Sequence edits to a minibinder against a phage tail protein

The target was a phage tail protein from Enterobacteriaceae.

Target sequence: MENYYYSPKENIFYPTSIRRLYEQANSWPSECTPVSDAIFEEFSDIPKGKQRIVGKDGMPALIDIPIKE

Starting binder sequence: SSEAAARAKYREMFKMLAAKGADGLDDMFGKDPDTRISFLRTFENAVKDLEGDPDAVKELLKLIDYVQSGKYGSALDAIEKLIELLA

Folding the sequences together gives this model.
């Protein structure tokens, strides 16, 4: 069992350990997939100048954000 | 009790976070991913520790979503509600 789910619609991660509490609150996402801890860490620990987006395959991806002076 | 100790501990943490304001939360979570991930895990643990308080759980789940979505004004609002709920 993976520790996190990823929702492409919401572009956020949902901890499996509290899934029941999300469901009781009617806020568990309808479309989500379990992801490895490595994917969660890579795409939650976002380097400066980057942002997380939903990739073409429905998995997270990183892109550059514009730098403002 | 252990629940009362948990409530007091989390309430003090939320007071510290609220004192930073929305700009401070943006600096802390938006520009420091290690700190953001550390606090997201702390909020996950808070949900489990406070599961007997459905109002607190509801606000904590919103806070987790807001922090991951970069909505730090909304995160501050949720934190301020949590301070009141945990009083």
């Amino acid at each position: 069992m993976e520790n996190y789910y990823y929702s492409p619609k919401e572009n956020i991660f949902y901890p499996t350990s509290i899934r029941r509490l999300y469901e009781q609150a009617n806020s568990w996402p309808s479309e989500c997939t379990p992801v490895s801890d490595a994917i969660f860490e890579e795409f939650s620990d976002i380097p400066k100048g980057k942002q997380r987006i939903v990739g073409k395959d429905g998995m997270p991806a990183l892109i550059d954000i514009p730098i403002k002076e | 009790s252990s629940e009362a100790a948990a409530r007091a501990k989390y309430r003090e943490m939320f007071k510290m976070l609220a004192a930073k304001g929305a700009d401070g939360l943006d600096d802390m979570f938006g520009k420091d991913p290690d700190t953001r991930i550390s606090f997201l895990r702390t909020f996950e643990n808070a949900v489990k520790d406070l599961e007997g308080d459905p109002d607190a759980v509801k606000e904590l789940l919103k806070l987790i979503d807001y922090v991951q979505s970069g909505k730090y004004g909304s995160a501050l609002d949720a934190i301020e509600k949590l301070i009141e709920l945990l009083a």

The structures and the effects of every edit were inferred from computed predictions, not measured.

1. When Ile37→Pro + Glu51→Leu was applied to the binder, predicted binding went down sharply. In the starting design, Ile37 on helix 3 lay against target Phe40 and Ser44, while Glu51, in the following loop, formed a salt bridge with target Arg20 and touched Leu21. The mutant could not be placed reliably. Proline tends to disrupt a helix and leucine cannot pair with arginine, so either edit could have been responsible.

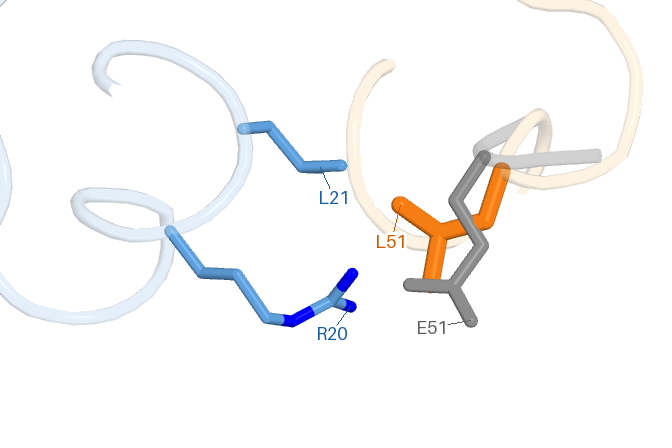
Glu51→Leu is overlaid on the earlier pose near target Arg20 and Leu21, with the old side chain gray, the new one orange and target residues blue. In every panel, a dashed line is a polar contact in that particular model; the text follows the consensus of the predictions, so the two can differ.

2. What Ile37→Val + Glu51→Arg produced was weaker predicted binding than the starting design's, with no dependable arrangement of the complex. Valine offered less surface to target Phe40 and Ser44, and arginine would have set a positive charge beside target Arg20. Both were plausible costs, but the paired edits did not separate them.

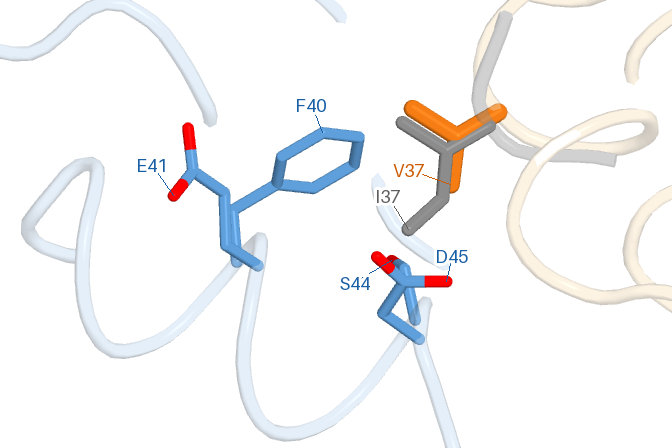
Ile37→Val is shown with target Phe40, Glu41, Ser44 and Asp45.

3. The modelled outcome of Asp34→Asn was a complex of about the same stability. Asp34, near the start of helix 3, had no consistent partner on the target, and the asparagine only grazed target Asp45. Removing a negative charge at this margin apparently mattered little, and the edit was not kept.

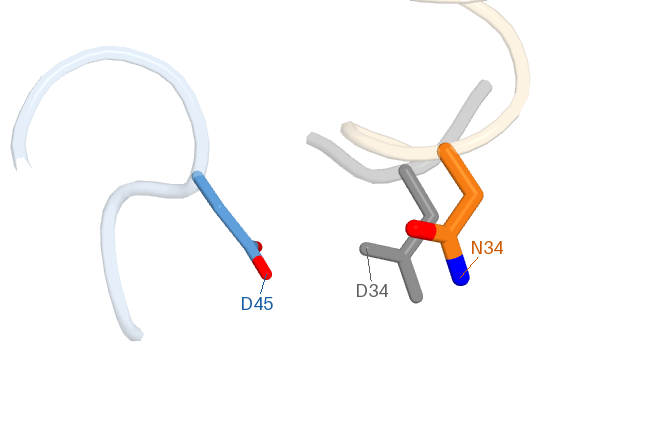
Asp34→Asn is shown with target Asp45.

4. Once Val47→Tyr + Glu51→Tyr was in the sequence, predicted affinity was far lower. Val47 on helix 3 had nestled against target Ile18 and Leu21, a hydrophobic patch suited to a compact aliphatic side chain. The mutant's position was too uncertain for its contacts to be read. The aromatic rings may have crowded that patch, and Tyr51 could not have replaced the salt bridge to target Arg20.

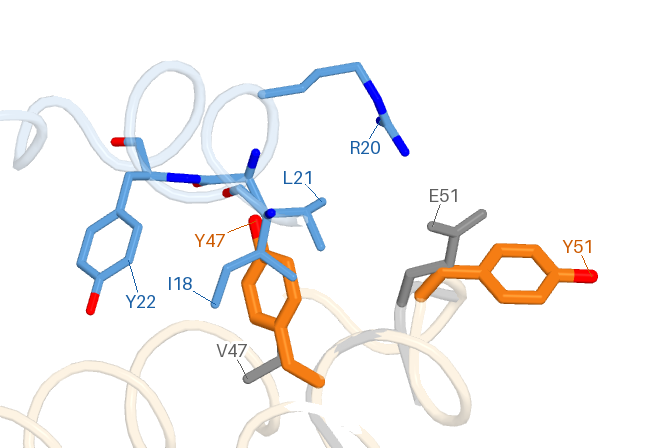
Val47→Tyr + Glu51→Tyr is overlaid on the earlier pose with target Ile18, Arg20, Leu21 and Tyr22.

5. With Lys31→Ile + Glu44→Arg applied, computed binding went down. Lys31 on helix 2 had made no lasting contact, whereas Glu44 on helix 3 had hydrogen-bonded to target Tyr4 and Ser17 and rested on Pro15. No reliable binding mode emerged. Suspicion fell on Arg44, since arginine cannot accept hydrogen bonds from hydroxyls as a carboxylate does, although that edit was not tested alone.

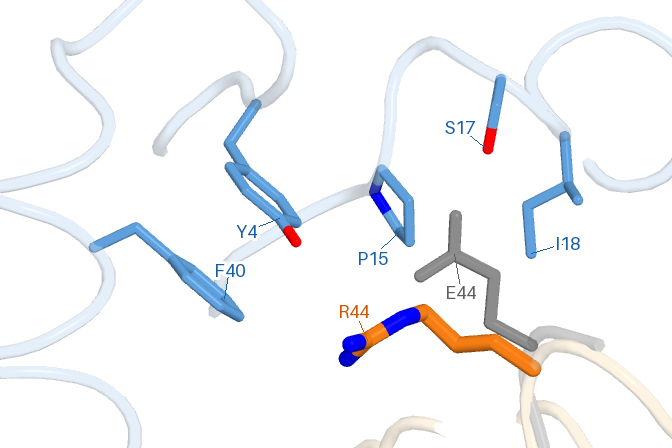
Glu44→Arg is shown with target Tyr4, Pro15, Ser17, Ile18 and Phe40.

6. Glu44→Tyr + Gln68→Arg produced much weaker predicted binding. Gln68 on helix 4 had lain against target Ile12 and Phe13, hydrogen-bonding to the Phe13 backbone while its own backbone bonded to target Arg52. The mutant had no well-defined placement. Both edits put larger groups into polar sites that probably depended on precise geometry, and their shares of the loss could not be assigned.

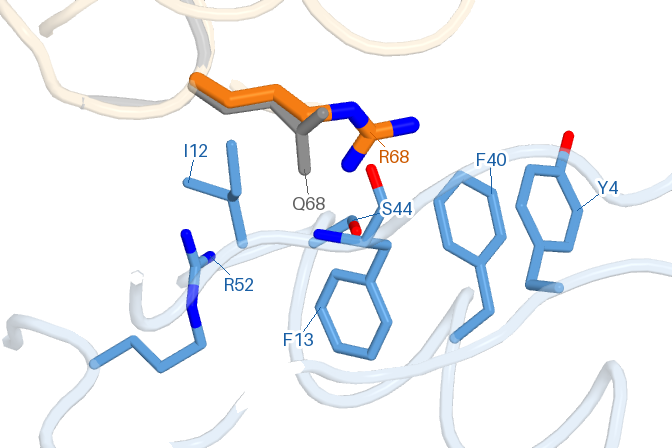
Gln68→Arg is overlaid on the earlier pose with target residues including Ile12, Phe13 and Arg52.

7. The outcome of Gln68→Glu was a strong predicted destabilization of the complex, which no longer had a trustworthy geometry. Glutamate has nearly the shape of glutamine, but it carries a charge and lacks the amide's hydrogen bond donor. The likely reading was that Gln68 donated to the backbone carbonyl of target Phe13, and that a carboxylate was poorly tolerated there, beside hydrophobic Ile12.

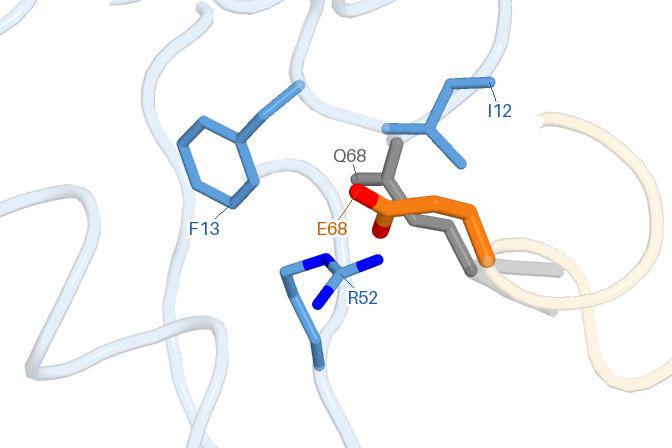
Gln68→Glu is shown with target Ile12, Phe13 and Arg52.

8. Once Val47→Ile + Gln68→Glu was present, expected affinity was lower than that of the starting design, still the running best. The drop was less severe than with Gln68→Glu alone, so isoleucine may have added useful surface against target Ile18 and Leu21. Neither mutant was placed with confidence, however, which made this weak evidence for Ile47.

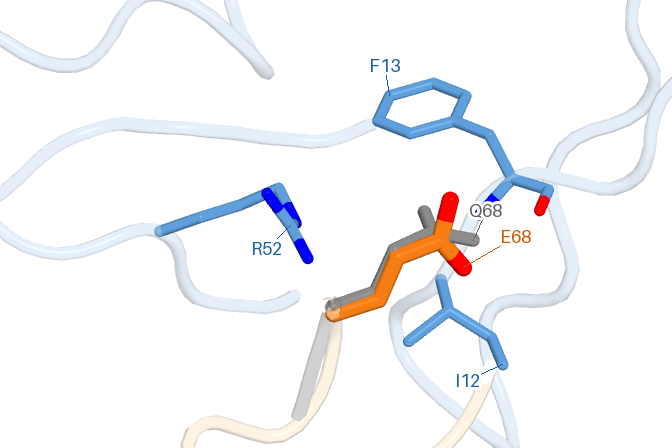
Gln68→Glu is overlaid on the earlier pose with target Ile12, Phe13 and Arg52.

9. When Asp34→Gly + Arg41→Tyr was applied, predicted binding went up. Arg41 on helix 3 had only brushed target Tyr4 and Glu41, whereas the tyrosine settled against target Phe40. Position 34 had no persistent contact before or after. Aromatic packing was the visible explanation, though a contribution from glycine could not be excluded. Both edits were carried forward in the new running best.

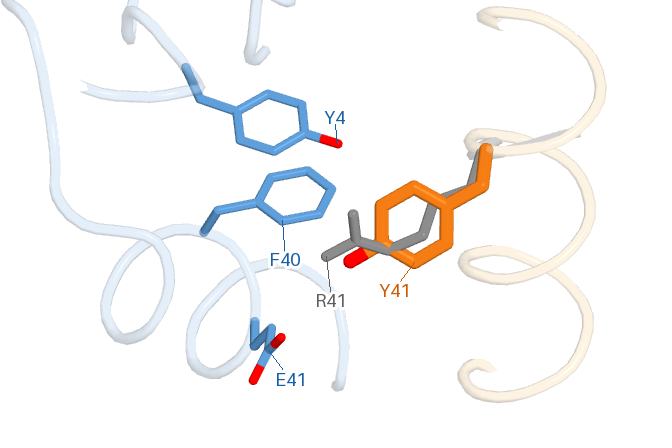
Arg41→Tyr is shown with target Tyr4, Phe40 and Glu41.

10. What Lys48→Ser + Asp65→Ile produced was weaker modelled binding. Lys48 on helix 3 had leaned on target Ile18, which serine scarcely reached. Asp65 on helix 4 had touched target Ile12 and hydrogen-bonded to Tyr22, while isoleucine packed against target Ile12, Tyr14 and Tyr22. Elsewhere, binder Glu44 lost its hydrogen bond to target Ser17 but gained packing with Tyr4, and the backbone of binder Leu61 gained a bond to target Tyr22. The losses around target Ser17 and Ile18 may have outweighed the gains.

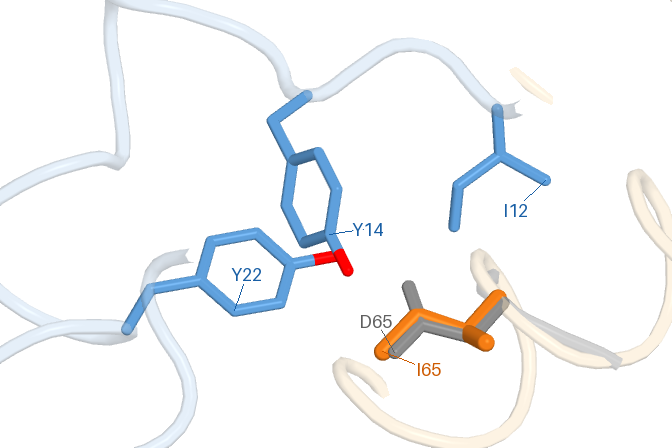
Asp65→Ile is shown with target Ile12, Tyr14 and Tyr22.

11. The computed outcome of Glu44→Leu was a greatly destabilized complex. In the running best, Glu44 bonded to target Tyr4 and Ser17 and lay across Pro15 and Ile18, but the mutant found no convincing position. Leucine could in principle supply the nonpolar contact but not the hydrogen bonds, so this single edit suggested that the carboxylate was what mattered.

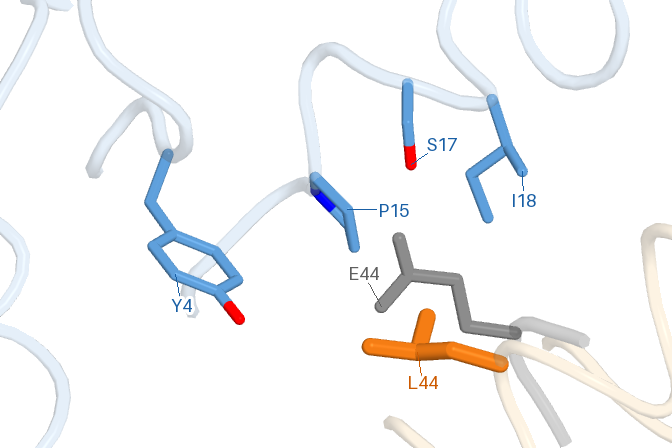
Glu44→Leu is shown with target Tyr4, Pro15, Ser17 and Ile18.

12. Once Leu61→Phe was in the sequence, predicted affinity was higher. From helix 4, leucine had reached only target Tyr22, while phenylalanine spread over Leu21, Tyr22 and Ala25 on a target helix. The broader ring probably covered this hydrophobic face better. The gain came even though binder Asp65 lost its hydrogen bond to target Tyr22 and now sat near the like charge of target Glu10. This mutant became the running best.

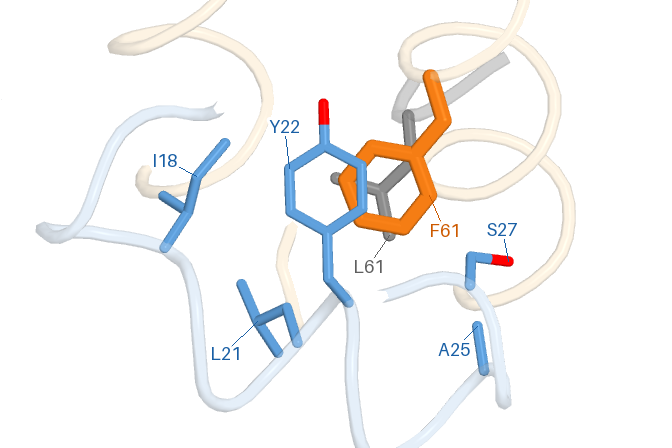
Leu61→Phe is shown with target Ile18, Leu21, Tyr22, Ala25 and Ser27.

13. With Pro33→Asn + Gly34→Tyr applied, expected binding fell steeply. Pro33 had rested against target Asp45, and asparagine kept that contact and added a hydrogen bond. The backbone of Gly34 by now also bonded to target Asp45, whereas Tyr34 found no stable partner. This exchange did not explain so large a loss. Proline and glycine may have shaped the start of helix 3 in a way their replacements could not.

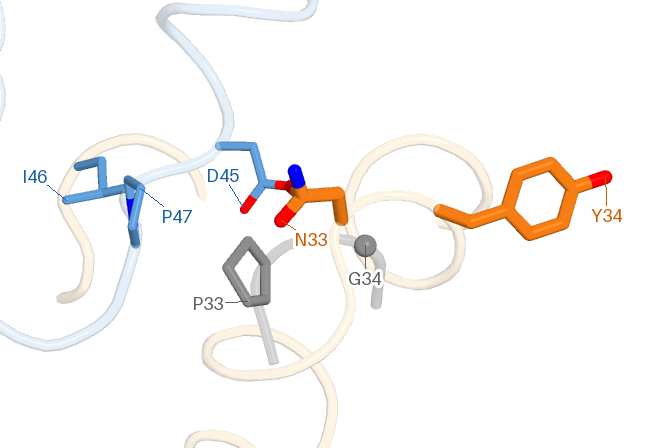
Pro33→Asn + Gly34→Tyr is shown with target Asp45, Ile46 and Pro47.

14. Asp65→Ser produced essentially unaltered predicted binding. Serine removed the negative charge near target Glu10, but only skimmed target Ile12, against which the aspartate had packed. Relief of repulsion and loss of contact may have cancelled, or both may have been minor. The running best kept Asp65.

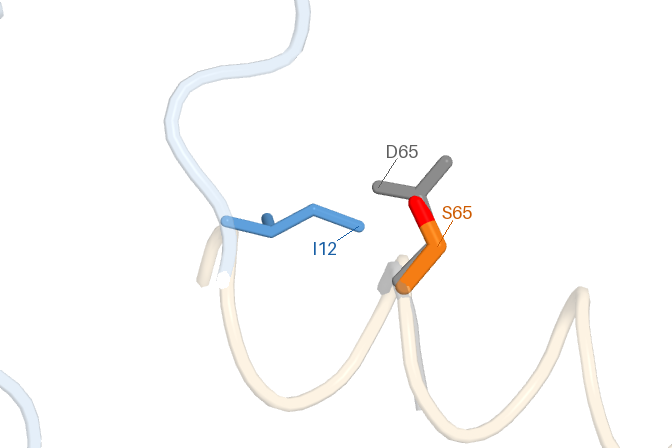
Asp65→Ser is shown with target Ile12.

15. The outcome of Glu44→Trp was a much less stable complex in the prediction, with no credible placement of the binder. The bulky indole could not mimic a carboxylate between target Tyr4 and Ser17, and may also have crowded Pro15 and Ile18. Every replacement of Glu44, alone or paired, had accompanied a loss, consistent with a need for its hydrogen bond acceptors.

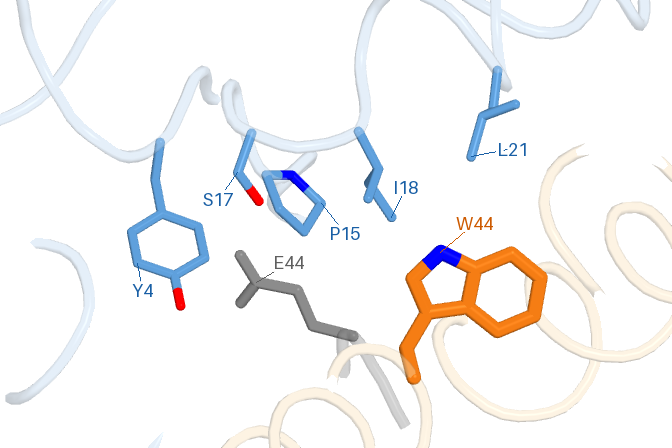
Glu44→Trp is overlaid on the earlier pose with target Tyr4, Pro15, Ser17, Ile18 and Leu21.

16. Once Lys31→Tyr + Asp65→Ser was in the sequence, computed affinity was higher, and both edits were kept. In the running best, binder Lys31 had come to lie against target Lys48. Tyrosine preserved that contact without the like charge, offering a ring that suits a lysine side chain. Ser65 again made only glancing contact with target Ile12. Because Asp65→Ser alone had changed little in the same background, the gain pointed to Tyr31, although it might have depended on having Ser65 too.

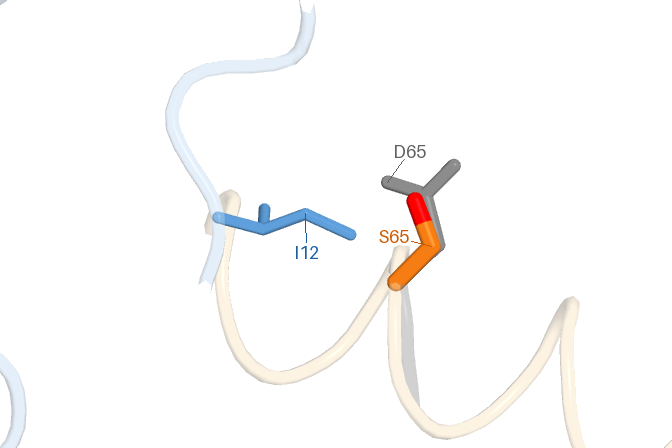
Asp65→Ser is shown beside target Ile12.

The best design overall was mutant 16, which carried Lys31→Tyr + Asp34→Gly + Arg41→Tyr + Leu61→Phe + Asp65→Ser. It was predicted to bind far better than the starting design, and its interface was modelled with confidence.

Final binder sequence: SSEAAARAKYREMFKMLAAKGADGLDDMFGYDPGTRISFLYTFENAVKDLEGDPDAVKELFKLISYVQSGKYGSALDAIEKLIELLA

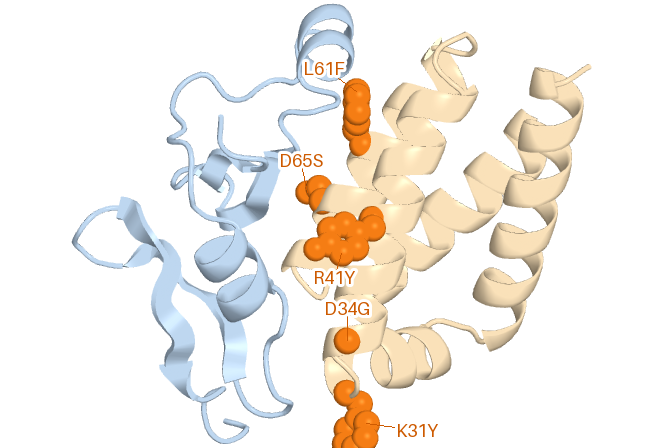
The whole final complex is shown with the target pale blue, the binder pale orange and the side chains that differ from the start as orange spheres.

Against this target, the predictions favored a binder with specific polar anchors: glutamate at 44 for the hydroxyls of target Tyr4 and Ser17, and glutamine at 68 for the backbone of target Phe13. Around these they favored aromatic side chains, most clearly Phe61 over target Leu21, Tyr22 and Ala25. Tyr41 against target Tyr4 and Phe40, and Tyr31 against target Lys48, had support only from paired edits. A small neutral residue sufficed at binder position 65.

The predictions also favored keeping binder Ile37 beside target Ser44, Val47 and Lys48 over target Ile18, Glu51 paired with target Arg20, and Pro33 and Gly34 at the start of helix 3, though none of these preferences was isolated. They disfavored replacing either anchor, even with a residue of similar shape. Less certainly, they disfavored proline within helix 3 and bulky rings at binder positions 47 and 51.